Biochemist: The target is a PadR N-terminal domain-containing transcription regulator from Actinomycetes, and the binder is a minibinder of 79 residues. Every structure and outcome discussed here comes from a structure prediction model, and none has been tested by experiment.
Target sequence: MSSTRVLLLGVLLDGPLHGYEVRRRLELMGTQHWANVAYGSIYHGLGKMADEGLLERMEEGKGGKTLYAITDVGRAEFGRHLLSHWWEIKPIVDPFQVAITFMDRLSAGELASAMEARAAQLQFSIGMTERAIGGKQAYGAPRHIDECLRLNILQLKAQLAWVGEAAEKVRNGDLP
Starting binder sequence: SNGLSKEEREEFEDIIDSVMFKKYEIEKNGKATPEHQMDFEKIDEFIDEIFKKDPSLKEEVEELKKNLKELKELVEKYQ

This is the structural model for those sequences.
């Protein structure tokens, strides 16, 4: 089951929602910062899970007002896949690793400049993410809503630390 | 949202849900029915009015216009 489907089931645990209410809940959770929640994926997932019996359609067909409710089967599937998301470690797919892979295709000057620019962008991104933390409980978000953002900050800081070490190695002739 | 009445916002959201549900049904079944028809030109004009009143909805408007066009094409293809 995809992470998008598990996310949609999770949003519906507390009661039935219209498609637009599901989108609103996902926006409040800040999922656009760490998940693929394009409209097509959301509505396809809702429709397909209803056809599969994980959700039930209620009030459908009236001006497009379909209300989705999670079923007992959907709750069981959510619980099973929620636990697997805790213990499964999946590769992080980061386009930056393509740049690292071919770092030897840049001149020393180009590489030094690229690393400086990357570090500046990482510092900017860390600052932006830090400013996005807080103030969501007033909109009904749970206490832990910002933990994904806190994890993202740690990941950005790890990359910043690597870039700093790599830049020193480039200056010393130890990289590429 | 700023600039929209409650009724306008509800109608906008209802149109999004309807368009996306109809697309899903046609794609799933490989068939279009009269219930999948919409007044595509009237809806497109309404979306433009929504954007004029609340430009912060730019991304939602662009996404809906794309999906409305795709639904129109699906209805024509699968009738």
The first mutant is E13H/H36Q. Position 13 is in the binder's first helix and position 36 is in a loop. What happens?

Structural biologist: It is expected to be a stronger binder, and both changes are carried forward. In the starting design, Glu13 packs against the target's Tyr20 and forms salt bridges with its Arg23 and Arg24. His13 keeps the Tyr20 packing but gives up both salt bridges. Residue 36 has no lasting target contact either way. Nearby, the binder's Asp17 gains a hydrogen bond to the backbone of the target's Gly19. The contacts don't clearly explain the gain, and the two changes can't be separated.

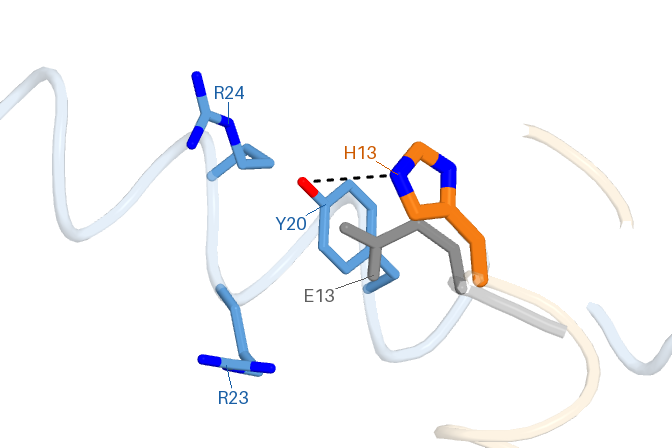
E13H, with the old side chain in gray, the new one in orange and target residues Tyr20, Arg23 and Arg24 in blue. Only one of the repeated predictions is pictured each time, with dashes for its possible hydrogen bonds; the text counts only contacts that most of the models share.

Biochemist: Next is F21E/E27G/E41D. Positions 21 and 27 are in helix 1, and 41 is in helix 2. How does a charged residue fare in place of Phe21?

Structural biologist: The mutant comes out ahead in the prediction, so all three changes join the working design. Phe21 packs on the target's Tyr43, Leu46 and Tyr68. Glu21 keeps only the Tyr43 packing but adds a hydrogen bond to Tyr68. That bond may compensate for the lost greasy contact, though this is an inference. Residues 27 and 41 have no steady target contact before or after, and nothing here shows which of the three changes matters.

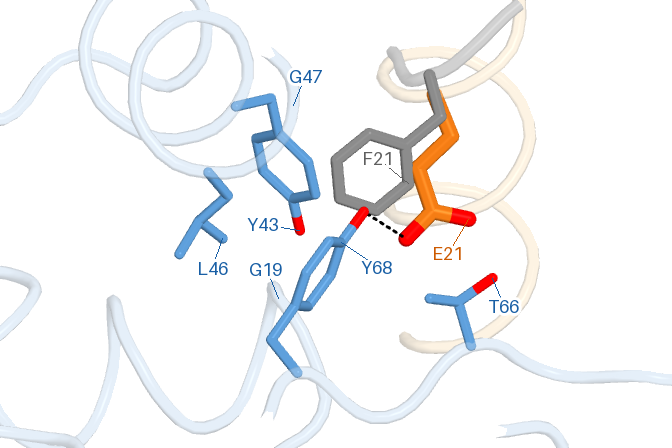
F21E, with target residues Gly19, Tyr43, Leu46, Gly47, Thr66 and Tyr68.

Biochemist: Now E21F/E63N. This puts Phe back at 21 and shortens and neutralizes Glu63 in helix 3. What is the result?

Structural biologist: Predicted binding is greatly reduced, and the working design stays as it was. Phe21 recovers its packing on the target's Leu46 and Tyr68 but loses the hydrogen bond to Tyr68. Glu63 had a salt bridge with the target's Arg23, a hydrogen bond to the backbone of Tyr39 and packing on Tyr39. Asn63 only grazes Tyr39. An uncharged Asn cannot replace that salt bridge, which probably contributes, but the blame can't be divided between the two positions.

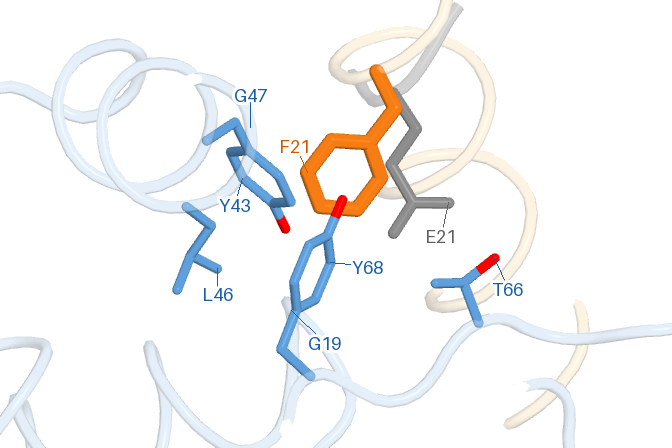
E21F, with target residues Gly19, Tyr43, Leu46, Gly47, Thr66 and Tyr68.

Biochemist: What about E60H/E63L, two changes on helix 3?

Structural biologist: It is expected to be a weaker binder, though the drop is smaller than the last one. The working design is kept. Glu60 sits near the target's Glu27, an unfavorable pairing of like charges. His60 instead packs on and hydrogen-bonds to the target's Tyr39. Leu63 still packs on Tyr39 but loses Glu63's salt bridge with Arg23 and its hydrogen bond to the Tyr39 backbone. One plausible reading is that the losses at 63 outweigh the gains at 60, but the pair was never split.

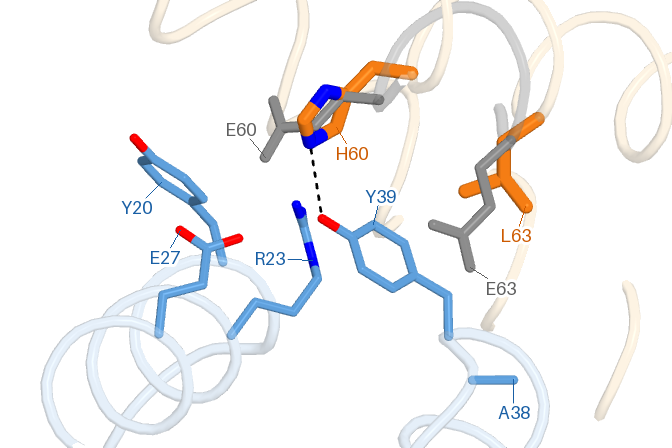
E60H and E63L, with target residues Tyr20, Arg23, Glu27, Ala38 and Tyr39.

Biochemist: The next mutant is M20N/E21D/Y24R, three changes close together on helix 1. Does the interface hold?

Structural biologist: No, the changes are computed to be strongly unfavorable together, and none is kept. Met20 packs on the target's Tyr39 and Tyr43, and Glu21 contacts Tyr43 and Tyr68. Tyr24 packs on His44, Gly47, Lys48 and Asp51, with hydrogen bonds to Asp51 and the Lys48 backbone. In the mutant the binder settles in a different position, and none of the three new side chains holds a target contact. Polar Asn is likely a poor substitute for Met against two tyrosines, but any of the three could have caused the shift.

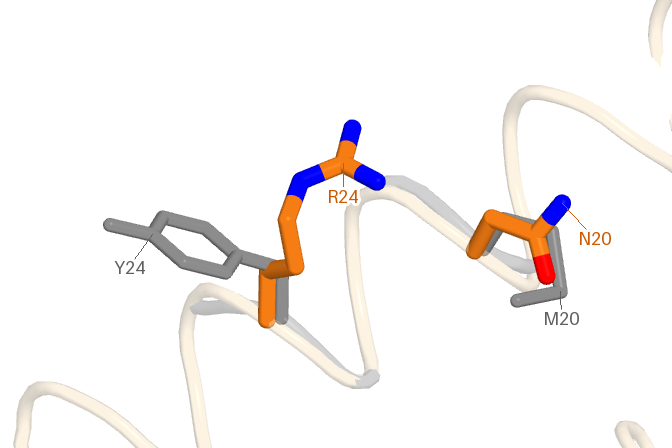
M20N and Y24R, with the old binder laid onto the new pose and no target residue close enough to be drawn.

Biochemist: Consider D17E/E21K/E63Q: one side chain lengthened, one charge reversed and one charge removed. How does that score against the working design?

Structural biologist: It falls far behind in the prediction and is dropped. Asp17 packs on the target's Gly19 and Tyr43, and hydrogen-bonds to Tyr43 and to the Tyr20 backbone. The model doesn't place this mutant reliably, so its new contacts can't be read. Neutral Gln63 could not form Glu63's salt bridge with Arg23, which may be part of the problem. The three changes remain entangled.

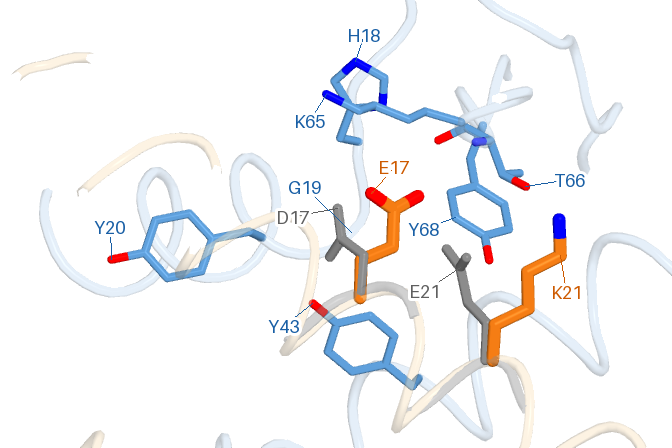
D17E and E21K, with the mutant laid onto the earlier design's pose and target residues His18, Gly19, Tyr20, Tyr43, Lys65, Thr66 and Tyr68.

Biochemist: Then there is V19I alone, which adds a little bulk to a hydrophobic residue in helix 1. Does it matter?

Structural biologist: It is expected to help, and Ile19 enters the working design. Neither Val19 nor Ile19 holds a target contact, so any effect must be indirect. The visible difference is at Glu60, which now packs on the target's Tyr39 and no longer sits close to Glu27. Easing that repulsion may account for the gain, but how residue 19 would cause it is not evident from the contacts.

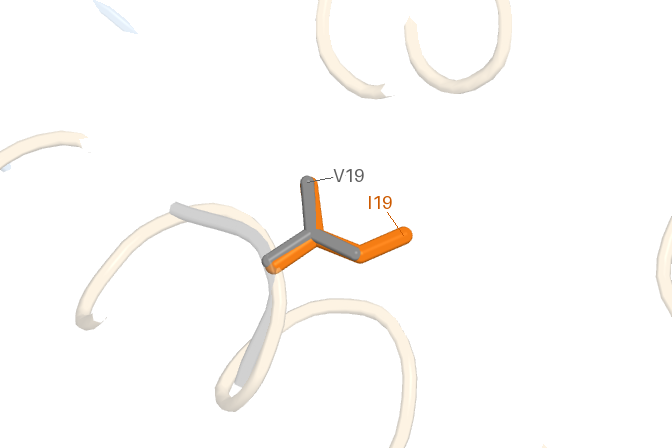
V19I, with no target residue close enough to be drawn.

Biochemist: Next comes D17S/E63K, with a smaller, neutral side chain on helix 1 and a reversed charge on helix 3. What does the model say?

Structural biologist: Predicted binding is much reduced, so Asp17 and Glu63 stay. The model again gives no dependable position for the mutant. In the working design, Glu63 forms a salt bridge with the target's Arg23. Lysine there would bring two positive charges together, a likely penalty. How much Ser17 adds to the damage can't be told from this pair.

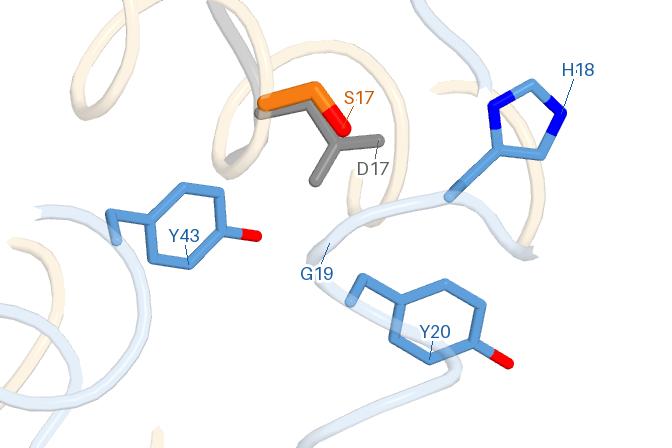
D17S, with the mutant laid onto the earlier design's pose and target residues His18, Gly19, Tyr20 and Tyr43.

Biochemist: E21D on its own keeps the charge and shortens the side chain. Is that tolerated?

Structural biologist: Apparently not: this single change is expected to hurt badly, and Glu21 remains. Yet Asp21 still packs on the target's Tyr43 and hydrogen-bonds to Tyr68, and it even gains a hydrogen bond to the Thr66 backbone. The contacts therefore don't explain the loss. What the result does show is that negative charge alone is not enough at 21.

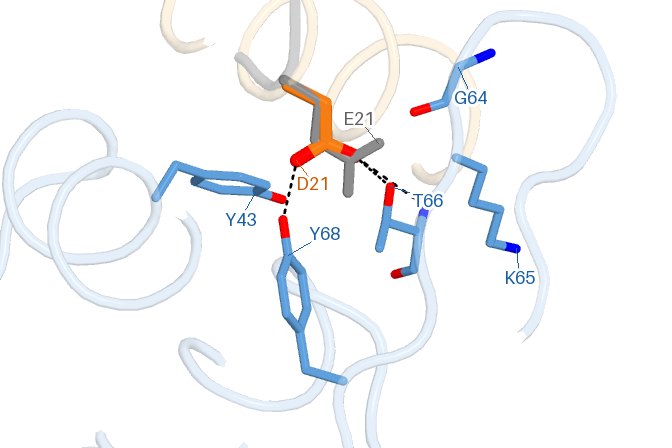
E21D, with target residues Tyr43, Gly64, Lys65, Thr66 and Tyr68.

Biochemist: How about D14N/E63D? One change removes a charge on helix 1, and the other shortens an acid on helix 3.

Structural biologist: It comes out far behind in the prediction, and the working design is unchanged. Asp14 packs on the target's Lys65 and forms a salt bridge with it. Asn14 keeps the packing but, being neutral, loses the salt bridge. Asp63 keeps its charge but has only slight contact with Tyr39, and it loses the salt bridge with Arg23, perhaps because it is shorter. Either loss could matter, and the two weren't tested apart.

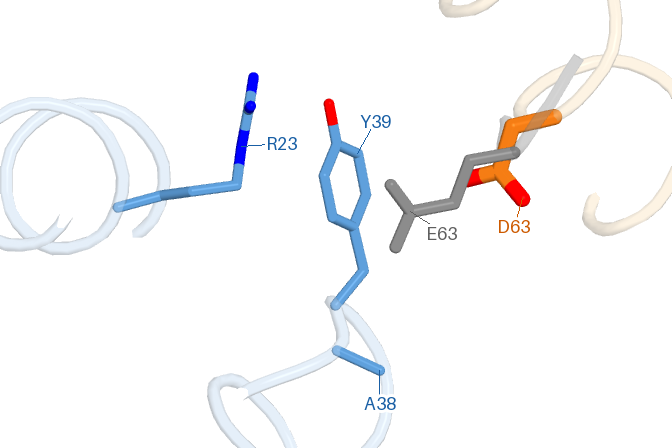
E63D, with target residues Arg23, Ala38 and Tyr39.

Biochemist: D17I/E60I replaces two acids with greasy side chains, one on helix 1 and one on helix 3. Which way does that go?

Structural biologist: It is computed to be highly unfavorable, and neither change is kept. Asp17 makes its hydrogen bonds to the target's Tyr43 and the Tyr20 backbone, while Glu60 packs on and hydrogen-bonds to Tyr39. An isoleucine side chain can form no hydrogen bonds, so those at both positions would be lost. That is a reasonable suspicion, but the mutant has no reliable predicted placement to confirm it.

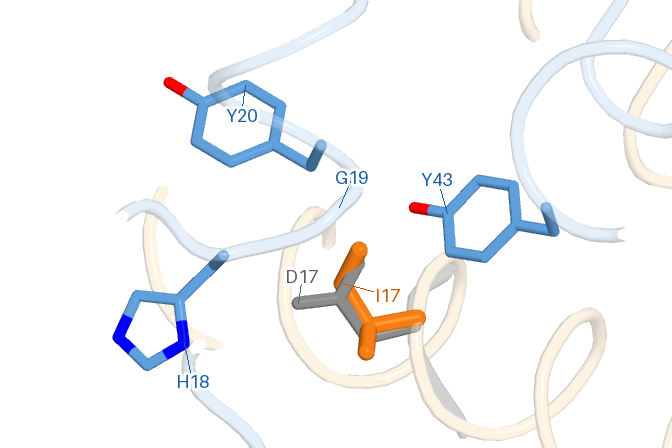
D17I, with the mutant laid onto the earlier design's pose and target residues His18, Gly19, Tyr20 and Tyr43.

Biochemist: And E60V by itself?

Structural biologist: Predicted binding is essentially unchanged, so the working design keeps Glu60. Val60 still packs on the target's Tyr39 but loses the hydrogen bond to it. Elsewhere, His13 loses its hydrogen bond to Tyr20, while Asp17 picks up packing on Tyr20. Contact with the Tyr39 ring may matter more here than the hydrogen bond.

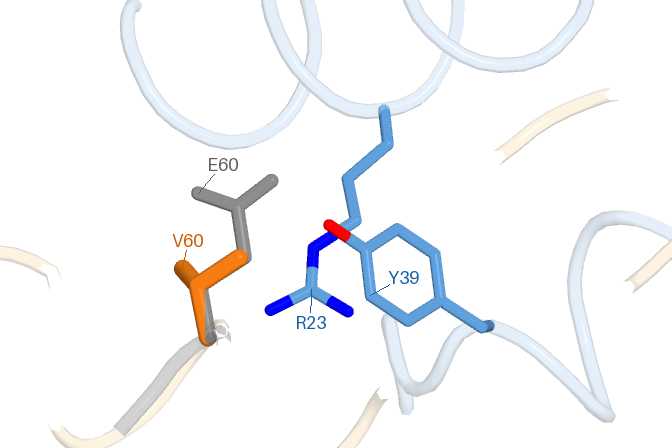
E60V, with target residues Arg23 and Tyr39.

Biochemist: D17T is another single change, giving a neutral side chain that can still hydrogen-bond. Is it enough?

Structural biologist: It is expected to be a far weaker binder, and Asp17 stays. With no trustworthy placement, the model can't show which contacts Thr17 would make. Asp17's hydrogen bonds to the target's Tyr43 and Tyr20 backbone are the obvious things at risk. Because this change stands alone, the predicted loss belongs to it.

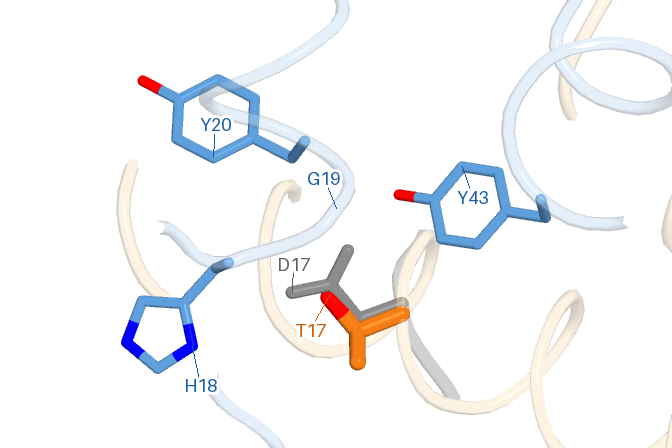
D17T, with the mutant laid onto the earlier design's pose and target residues His18, Gly19, Tyr20 and Tyr43.

Biochemist: D17E/Y24F lengthens the acid at 17 and strips the hydroxyl from Tyr24, both on helix 1. What follows?

Structural biologist: The pair is expected to hurt severely, and the working design stands. Tyr24 hydrogen-bonds to the target's Asp51 and the Lys48 backbone while packing on His44, Gly47 and Lys48. Phe could still pack, but its side chain cannot hydrogen-bond, a likely cost. The mutant's position is again too uncertain to read, and Glu17 may be equally at fault.

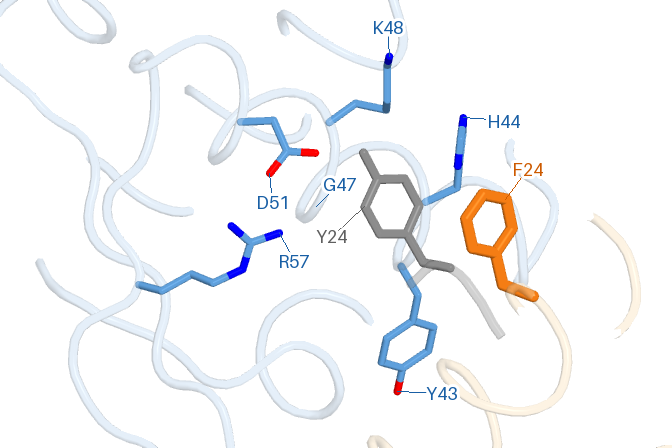
Y24F, with target residues Tyr43, His44, Gly47, Lys48, Asp51 and Arg57.

Biochemist: What of E25R/E63S, which reverses a charge on helix 1 and trims Glu63 to a small polar residue?

Structural biologist: Predicted binding drops sharply, and both glutamates are retained. Glu25 forms a salt bridge with the target's Arg57, although it also lies near Asp51, which has the same charge. Arg25 would probably repel Arg57, and neutral Ser63 could not form the salt bridge with Arg23. No confident model of the mutant exists to weigh one against the other.

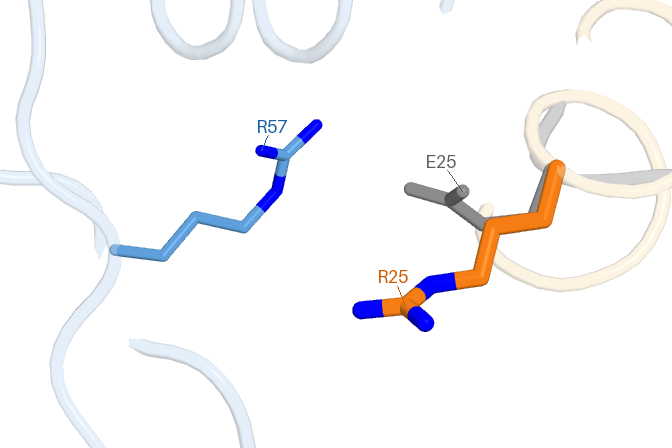
E25R, with the mutant laid onto the earlier design's pose and target residue Arg57.

Biochemist: H13R/E21D/Y24F makes three changes along helix 1. How does it compare?

Structural biologist: It trails the working design by a wide margin and is set aside. His13 packs on and hydrogen-bonds to the target's Tyr20, and Arg13 could bring positive charge near Arg23 and Arg24. E21D was already predicted to be harmful alone, so it may account for much of this. The model finds no reliable placement, leaving the parts played by Arg13 and Phe24 open.

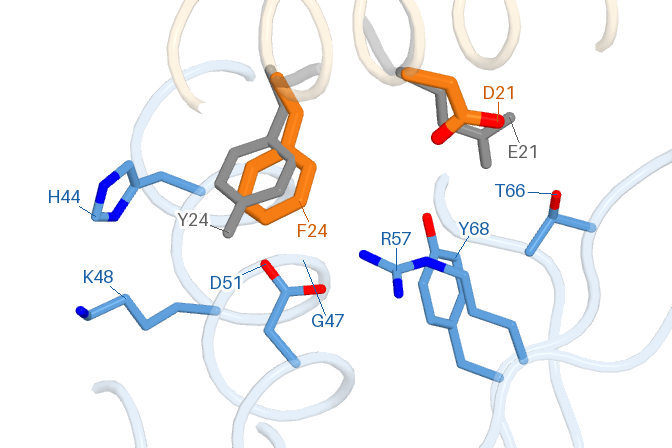
E21D and Y24F, with the mutant laid onto the earlier design's pose and target residues His44, Gly47, Lys48, Asp51, Arg57, Thr66 and Tyr68.

Biochemist: M20Q swaps a greasy side chain for a polar one of similar length. What does that do on its own?

Structural biologist: It is computed to be very unfavorable, so Met20 stays. Met20 packs on the target's Tyr39 and Tyr43, but Gln20 reaches only Tyr43. Glu21 also loses its packing on Tyr43, and Glu60 loses both its contacts with Tyr39. Asp17 and Tyr24 gain some packing, evidently not enough. A polar side chain is probably a poor match for these two aromatic rings.

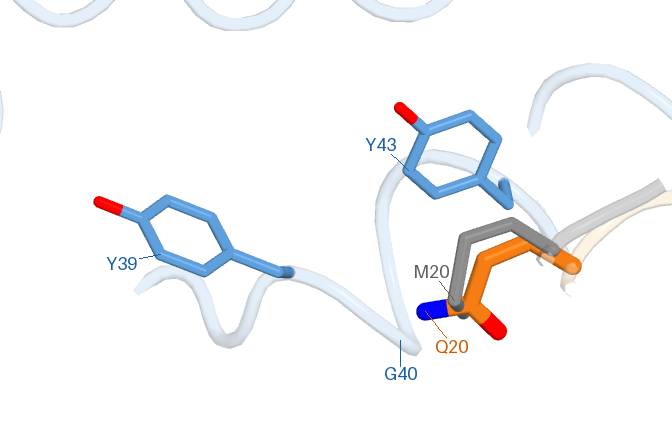
M20Q, with target residues Tyr39, Gly40 and Tyr43.

Biochemist: Finally, D17S/N67S returns to serine at 17, this time with a small change on helix 3. Does the company it keeps make a difference?

Structural biologist: This mutant is predicted to bind about as well as the working design, which is kept. Ser17 retains the hydrogen bond to the target's Tyr43 and packs on Lys65, but loses the one to the Tyr20 backbone. Glu21 trades its hydrogen bond to Tyr68 for bonds to Thr66. Asn67 has only marginal contact with Tyr39, and Ser67 has none. So serine at 17 can be tolerated in this pairing, which hints that E63K did much of the harm in D17S/E63K.

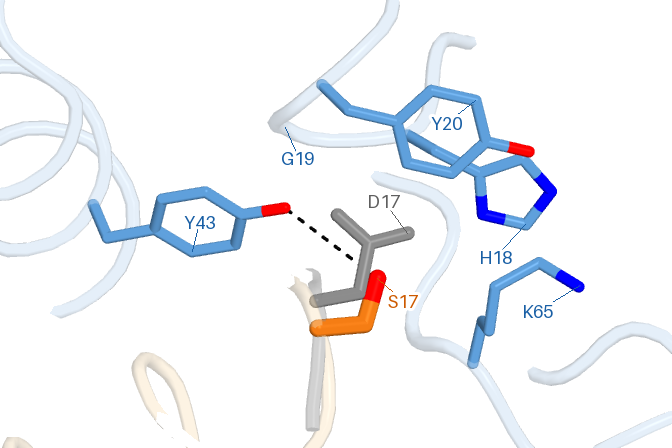
D17S, with target residues His18, Gly19, Tyr20, Tyr43 and Lys65.

Biochemist: Which design is the overall best, then?

Structural biologist: The one completed by V19I. It carries E13H/F21E/E27G/H36Q/E41D/V19I and is predicted to be a far stronger binder than the starting design.
Final binder sequence: SNGLSKEEREEFHDIIDSIMEKKYEIGKNGKATPEQQMDFDKIDEFIDEIFKKDPSLKEEVEELKKNLKELKELVEKYQ

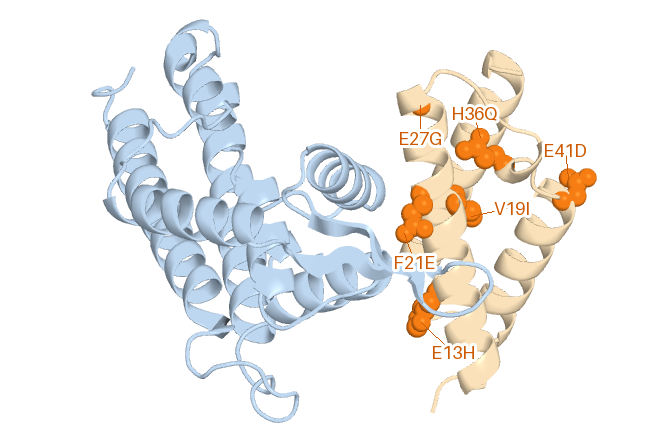
The whole final complex, with the target in pale blue, the binder in pale orange and the side chains that differ from the start as orange spheres.

Biochemist: What does this target want from a binder?

Structural biologist: The predictions favor a first helix that combines one greasy contact with well-placed polar ones. Position 20 needs a hydrophobic side chain such as Met against the target's Tyr39 and Tyr43; M20Q alone is costly. Position 21 favors Glu specifically, since Asp alone fares badly. Asp suits 17, where Thr alone fails, although Ser holds up alongside N67S. Tyr24 appears valuable for packing and hydrogen bonding around Lys48 and Asp51, but it was only changed in company.

The target's basic residues favor acids opposite them: Asp14 at Lys65, Glu25 at Arg57 and Glu63 at Arg23. Every replacement of Glu63 lost, but always with a partner, so its importance is likely rather than proven. Position 60 is more forgiving, as Val matches Glu there. His13 is acceptable beside Tyr20, though its own contribution was never isolated.

What the predictions advise against is a polar residue at 20, a shortened acid at 21, and, more tentatively, positive charge at 25 or 63. They also suggest looking beyond direct contacts: V19I helps without touching the target, and E21D fails while keeping its main contacts.